Mutations in a nanobody designed against the Pseudomonas carbon storage regulator

The target was the carbon storage regulator from Pseudomonas.

Target sequence: MMILLDPGSGLAVNPQDISTMRIDQVQSYEGVVLLLQIRMRTGEQLTISGHRDRPVSLLHKQLLEAK

Starting nanobody, numbered sequentially along the chain: EVQLLESGGGEVQPGGSLRLSCAASGFTFSNFDMSWYRQAPGKQREWVSTIDTGGRTRYAESVKGRFTISRDNAKNTLYLQMSSLRAEDTAVYYCAALKRLPGFGPGSPGWSLMYWGQGTLVTVKP

Modelled complex:
Amino acid sequence: MMILLDPGSGLAVNPQDISTMRIDQVQSYEGVVLLLQIRMRTGEQLTISGHRDRPVSLLHKQLLEAK
Amino acid sequence: EVQLLESGGGEVQPGGSLRLSCAASGFTFSNFDMSWYRQAPGKQREWVSTIDTGGRTRYAESVKGRFTISRDNAKNTLYLQMSSLRAEDTAVYYCAALKRLPGFGPGSPGWSLMYWGQGTLVTVKP
Repeated sequence: MMILLDPGSGLAVNPQDISTMRIDQVQSYEGVVLLLQIRMRTGEQLTISGHRDRPVSLLHKQLLEAK
Repeated sequence: EVQLLESGGGEVQPGGSLRLSCAASGFTFSNFDMSWYRQAPGKQREWVSTIDTGGRTRYAESVKGRFTISRDNAKNTLYLQMSSLRAEDTAVYYCAALKRLPGFGPGSPGWSLMYWGQGTLVTVKP
């Protein structure tokens, strides 16, 4: 079933259609930023970055638990 | 399909100049903040510069005064003019597009959706 990730934009994913997920780091203006890389079974890549009040680790856990 | 295609990389002598381009397709270019990142071998990918949807620019301290970011929304193209190049500027340069999602209402912003290009190599000879 689809999980609504962002109500304002309507962004939703089906966790069963995710092939891989990983967390990467990049150096940014305000320090190290974590990125959630999601590869869909179709081959499409979705990259999500967070901010202080909404870290991508929460999204990563949410998608893992929704299976 | 979203695509970001970097070009303009190459070899250059110290003190030289290069202009990088990033051609974008598959999304509304004018709605995205555009950035350059770079990654030297064995190092973490690092931010270089950003130009937002209103045209405001920001630069990493290490490139300030030497690099100029610009965008042409009519051509869906991002640019990086690099001058006074140094050996430490040697890296693969990546174009990135970022859009903050509306999220959960005022005061509760969402995550940001980000797209990456495949990179173009810049080598500053010793």

All structures were modeled, and the binding outcomes were predicted from those models rather than measured.

The first variant combined L101F, P109A and L113F in the binder's CDR3. L101 had rested against target D6, the P109 backbone had hydrogen-bonded to target R54, and L113 had grazed target L46, T47 and I48. The variant was far inferior to the starting design by the score. It yielded no reliable pose, so contacts could not explain the loss.

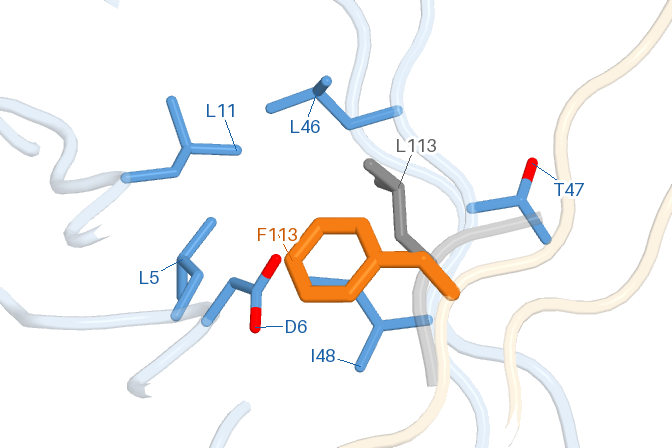
L113F near target L46, T47 and I48, with the old side chain gray, the new one orange and target residues blue. Each close-up shows one of several predicted models, with close polar atoms joined by dashes; the description keeps to bonds found in a majority of the models.

P109T, S112F and M114Q altered three residues whose backbones bonded to target R54, S49 and T47, respectively; M114 also lay against target L35 and T47. The combination was predicted to be deleterious. Its binding geometry was uncertain, and the starting design remained the parent sequence.

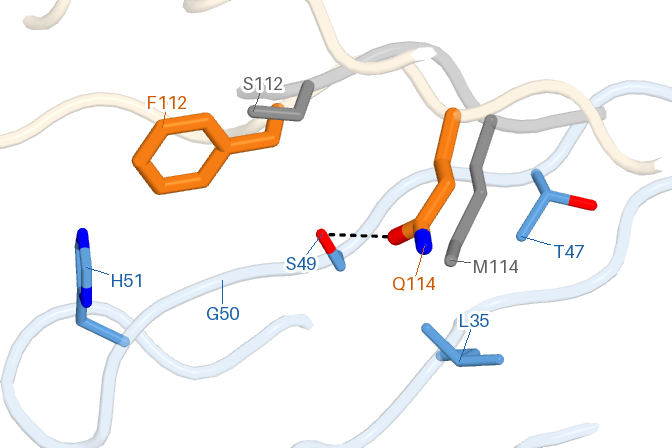
S112F and M114Q beside target L35, T47 and S49.

L98R and S112I changed two CDR3 residues near target S49, which L98 brushed and S112 held through a main-chain hydrogen bond. This variant was superior by the score and became the parent sequence. I112 kept the bond and added packing against S49, while R98 made no lasting contact and M114 lost target L35. The added packing was the likelier source of the gain, although both mutations came together.

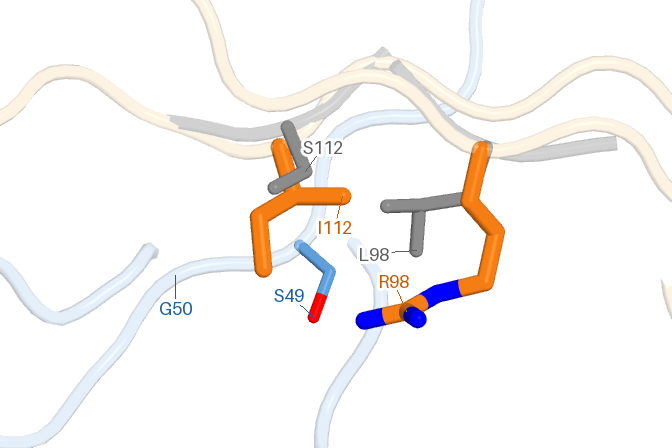
S112I and L98R with target S49 and G50.

W111Y was paired with L113S. W111 had nestled among target L5, I48, G50, R54, V56 and L59, whereas L113 made only glancing contacts. The pair was predicted to be strongly deleterious, and no dependable pose emerged. A smaller ring may have underfilled the largely hydrophobic pocket, but L113S could also have contributed.

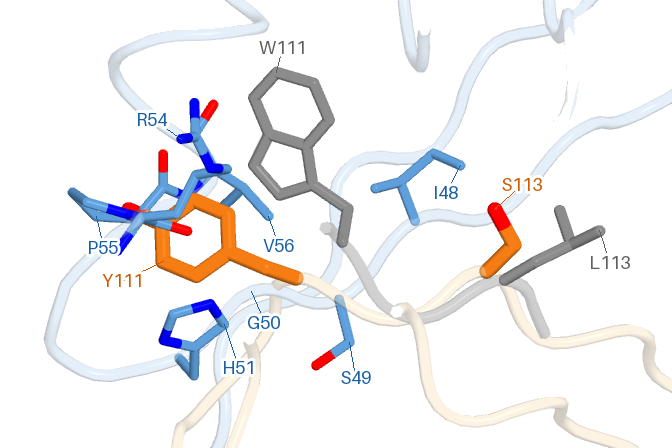
W111Y and L113S, overlaid on the parent pose, near target I48, R54 and V56.

The next variant carried R58T, W111Q and I112V, replacing the CDR2 arginine that lay on target Y29, the pocket tryptophan and the isoleucine on target S49. By the score, it was far inferior. The complex could not be modeled with confidence; exchanging a large aromatic ring for polar glutamine was one plausible cause.

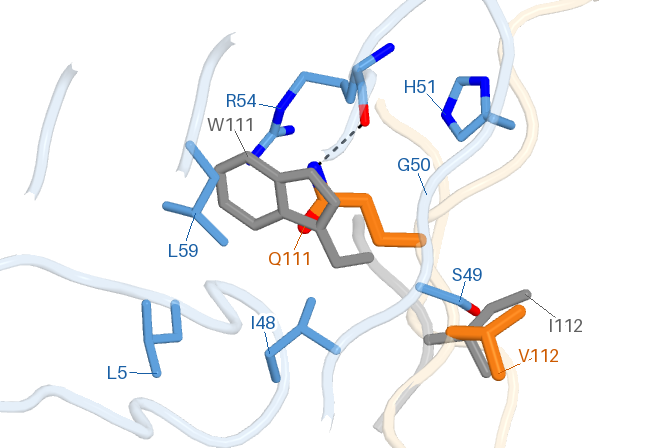
W111Q and I112V among target L5, I48, S49, R54 and L59.

M114Y changed a single CDR3 residue, which touched target T47 and paired with its backbone. The mutation was predicted to be beneficial and was carried forward. Y114 preserved both interactions and also reached target L35 and S49, although framework Q44 lost contact with target V26. The broad ring probably covered this sheet surface better than flexible methionine.

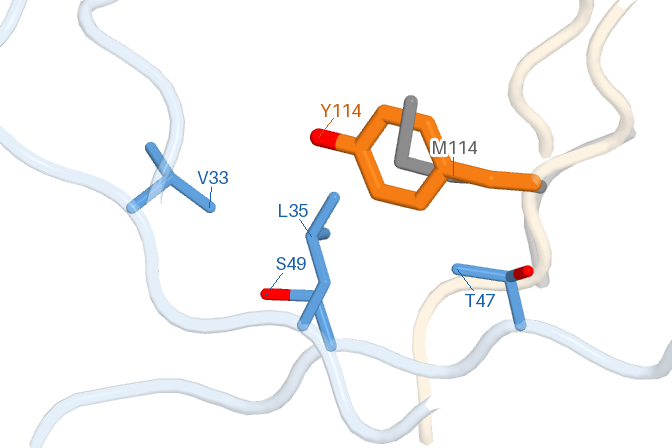
M114Y facing target V33, L35, T47 and S49.

G103D replaced a CDR3 glycine whose backbone hydrogen-bonded to target D6 and G8. The result was inferior to the parent sequence by the score. D103 formed a salt bridge with target R54 but lost both bonds. Nearby, P102 left target G8 and S9, F104 traded target R54 for L4, and R100 engaged target H51. The new contacts apparently did not repay the disturbance to the loop.

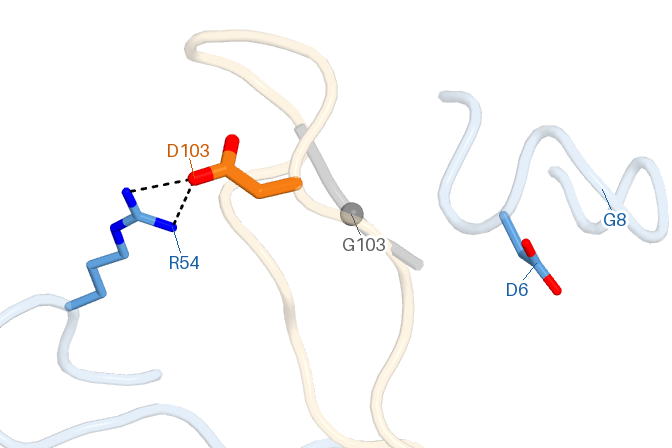
G103D with target D6, G8 and R54.

L113W enlarged a residue that only skimmed target L46 and T47. A strongly deleterious effect was predicted, with no trustworthy pose. Position 113 thus mattered despite its sparse contacts, perhaps because tryptophan could not fit without displacing binder residues 112 and 114 from the target strand.

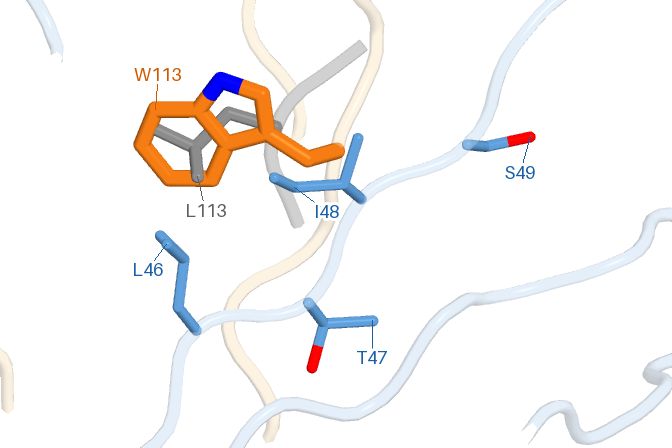
L113W, superimposed on the parent pose, alongside target L46 to S49.

G103H, W111Y and Y114L together altered the glycine bonded to target D6 and G8, the pocket tryptophan, and the tyrosine covering target L35, T47 and S49. This variant proved far inferior by the score. H103 had no stable partner, Y111 stayed in the pocket but lost target L5 and P55, and L114 retained only T47. Losses at all three sites presumably outweighed gains that included a salt bridge from binder K99 to target D6.

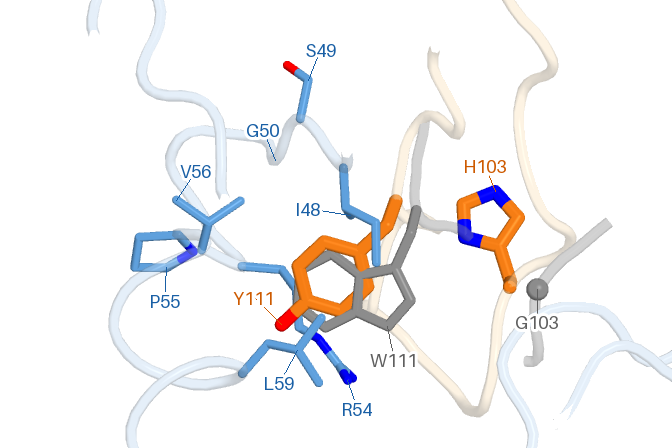
W111Y and G103H with target I48, R54, V56 and L59.

R58Y, P102N and I112V changed residues that had contacted the target at Y29, at G8 and S9, and at S49, respectively. The set was predicted to be neutral and was not retained. Y58 lost Y29, whereas V112 kept the isoleucine's interactions. The N102 backbone bonded to target D6 as G103 gave up its own bonds, so gains and losses may have offset each other.

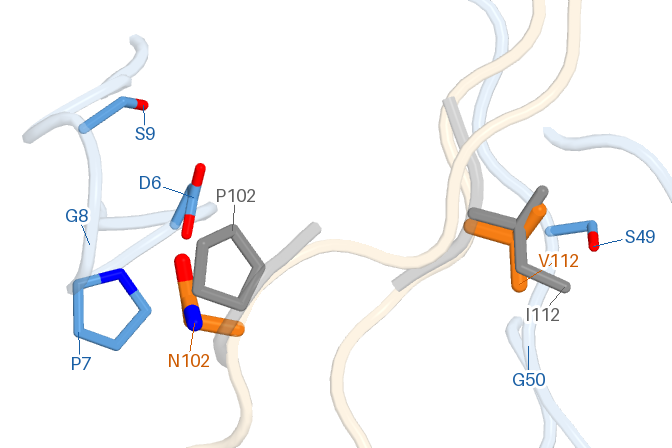
I112V and P102N near target D6, P7, G8 and S49.

I112N placed a polar amide where isoleucine had packed against target S49. It was inferior by the score, even though N112 kept the existing interactions and added hydrogen bonds to target S49 and the G50 backbone. Those bonds may not have covered the cost of stripping water from the amide. Binder P109 also lost its packing against target H51.

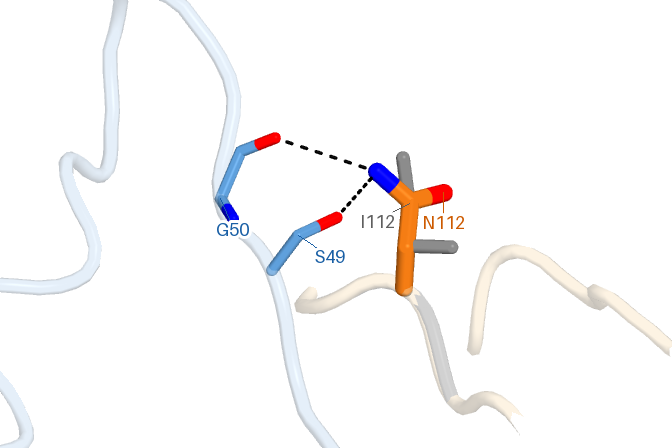
I112N next to target S49 and G50.

R100N, S108E and P109L followed, all in CDR3. R100 had lightly touched target H51, S108 had hydrogen-bonded to target R54, and P109 had contacted both. Predicted to be beneficial, this variant became the parent sequence. N100 and L109 reproduced the old contacts, while E108 had no persistent one. F104 gained target L5 and I112 gained H51, but P102 and G103 lost contacts. The loop may have settled more favorably, though no single mutation could be credited.

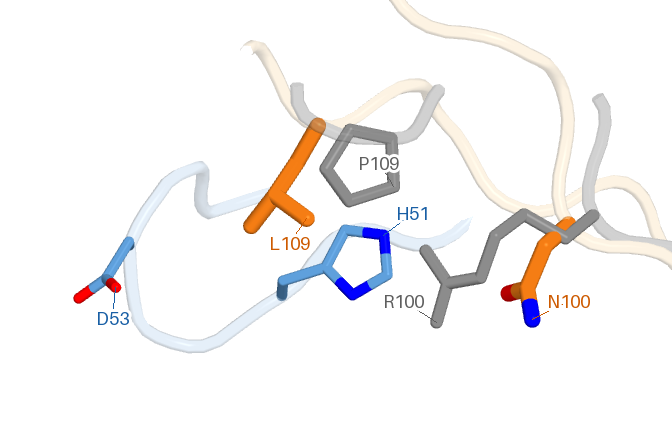
P109L and R100N with target H51 and D53.

I112S restored the original serine at a position now lying against target S49 and H51. The reversion was predicted to be strongly deleterious. S112 held S49 but not H51, binder G110 lost its bond to H51, and W111 lost target L5 and V56 while gaining L58. A new salt bridge from E108 to target R54 did not compensate, suggesting that isoleucine helped seat the surrounding loop.

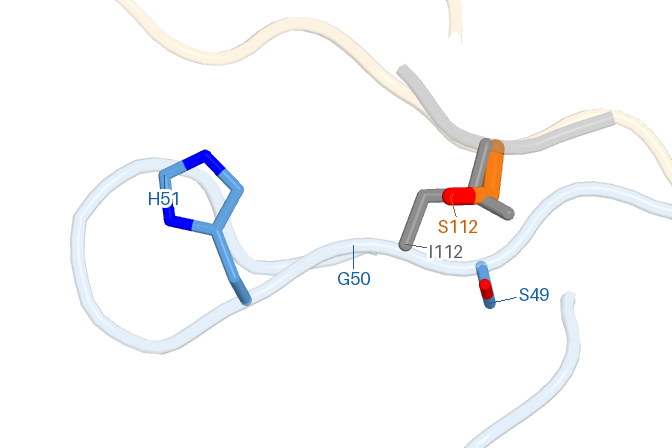
I112S beside target S49, G50 and H51.

L113I exchanged a leucine in marginal contact with target T47 and I48 for its isomer. By the score, the variant was inferior. I113 packed more definitely against I48, while framework Q44 lost a hydrogen bond to target Q27. These small changes gave no clear explanation.

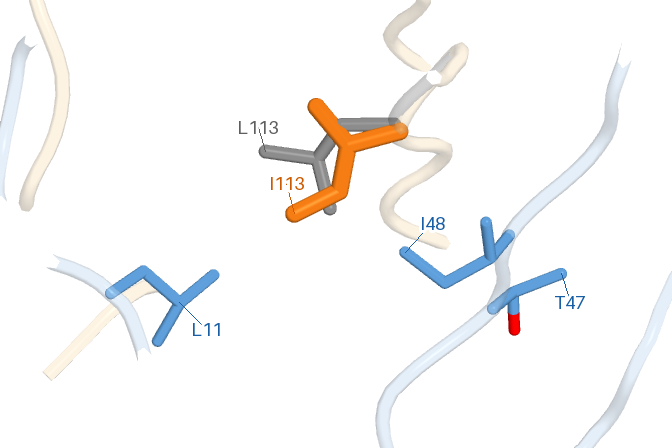
L113I near target L11, T47 and I48.

L109Q and I112N replaced two nonpolar residues resting on target H51, the latter also on S49. The prediction was a strongly deleterious effect. Q109 added hydrogen bonds to H51 and N112 added one to S49, but binder positions 110 and 112 both lost their hold on H51. As with I112N alone, polar bonds seemed a poor substitute for nonpolar packing here.

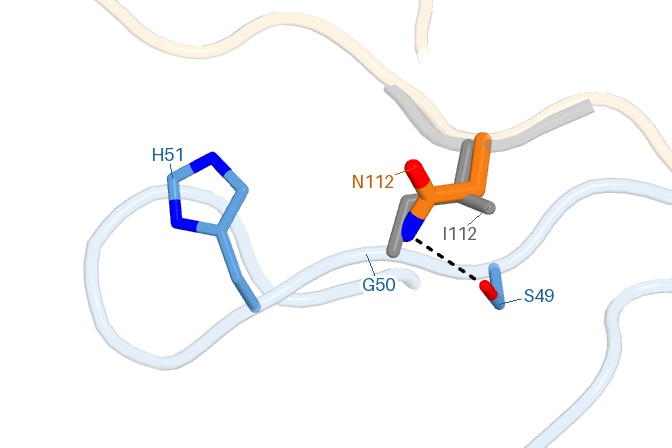
I112N with target S49, G50 and H51.

G103A added a methyl group to a glycine that by then only grazed target P7. The mutation was predicted to be neutral and was not adopted. A103 remained peripheral, L109 gained packing against target D53 and R54, and Q44 lost its bond to target Q27. With its earlier backbone bonds already gone, position 103 probably had little to lose from a small side chain.

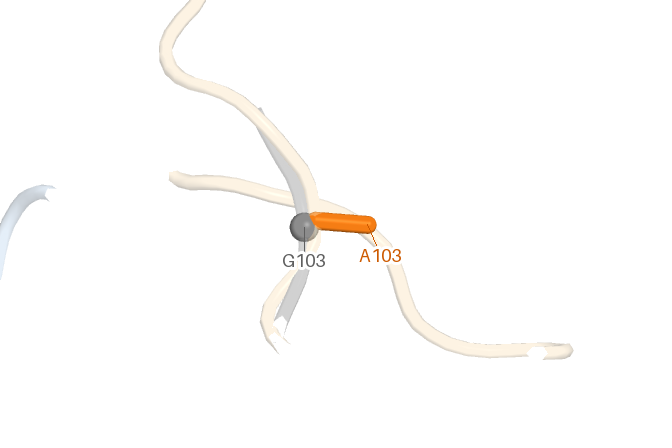
G103A, with no target residue close enough to be drawn.

The best design carried L98R, R100N, S108E, P109L, S112I and M114Y. It was far superior to the starting design by the score, and its interface was modeled with confidence.

Final sequence: EVQLLESGGGEVQPGGSLRLSCAASGFTFSNFDMSWYRQAPGKQREWVSTIDTGGRTRYAESVKGRFTISRDNAKNTLYLQMSSLRAEDTAVYYCAARKNLPGFGPGELGWILYYWGQGTLVTVKP

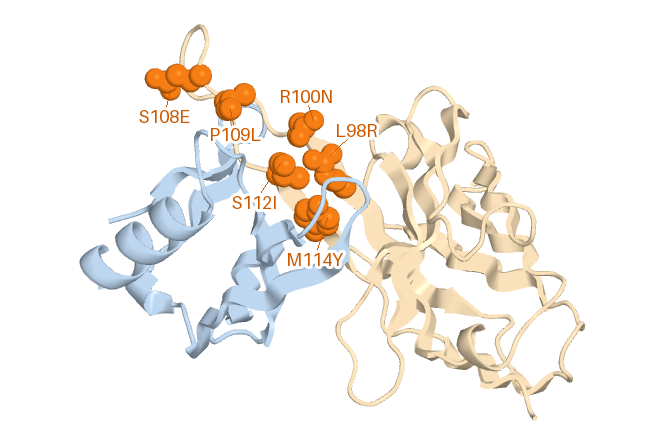
The whole final complex, with the target pale blue, the binder pale orange and side chains that differ from the start as orange spheres.

Overall, the predictions favored a CDR3 that paired its backbone with target T47 and S49 and covered the adjoining surface with aromatic and aliphatic side chains. Single mutations supported tyrosine at 114, spanning target L35, T47 and S49, and isoleucine at 112, where valine was tolerated in one combination. Tryptophan at 111 filled the pocket around target L5, I48, V56 and L59; every variant lacking it was far inferior, though it was never changed alone. F104 and L109 added nonpolar contacts around target P7 and H51. Outside CDR3, binder Y37, Q44, R45, W47 and R58 held target V26 to Y29, and W116 lay on target L35 and T47.

The predictions disfavored serine or asparagine at binder position 112, replacement of L113, and aspartate at 103. Added hydrogen bonds or salt bridges generally brought no predicted advantage when they displaced existing packing or backbone bonds.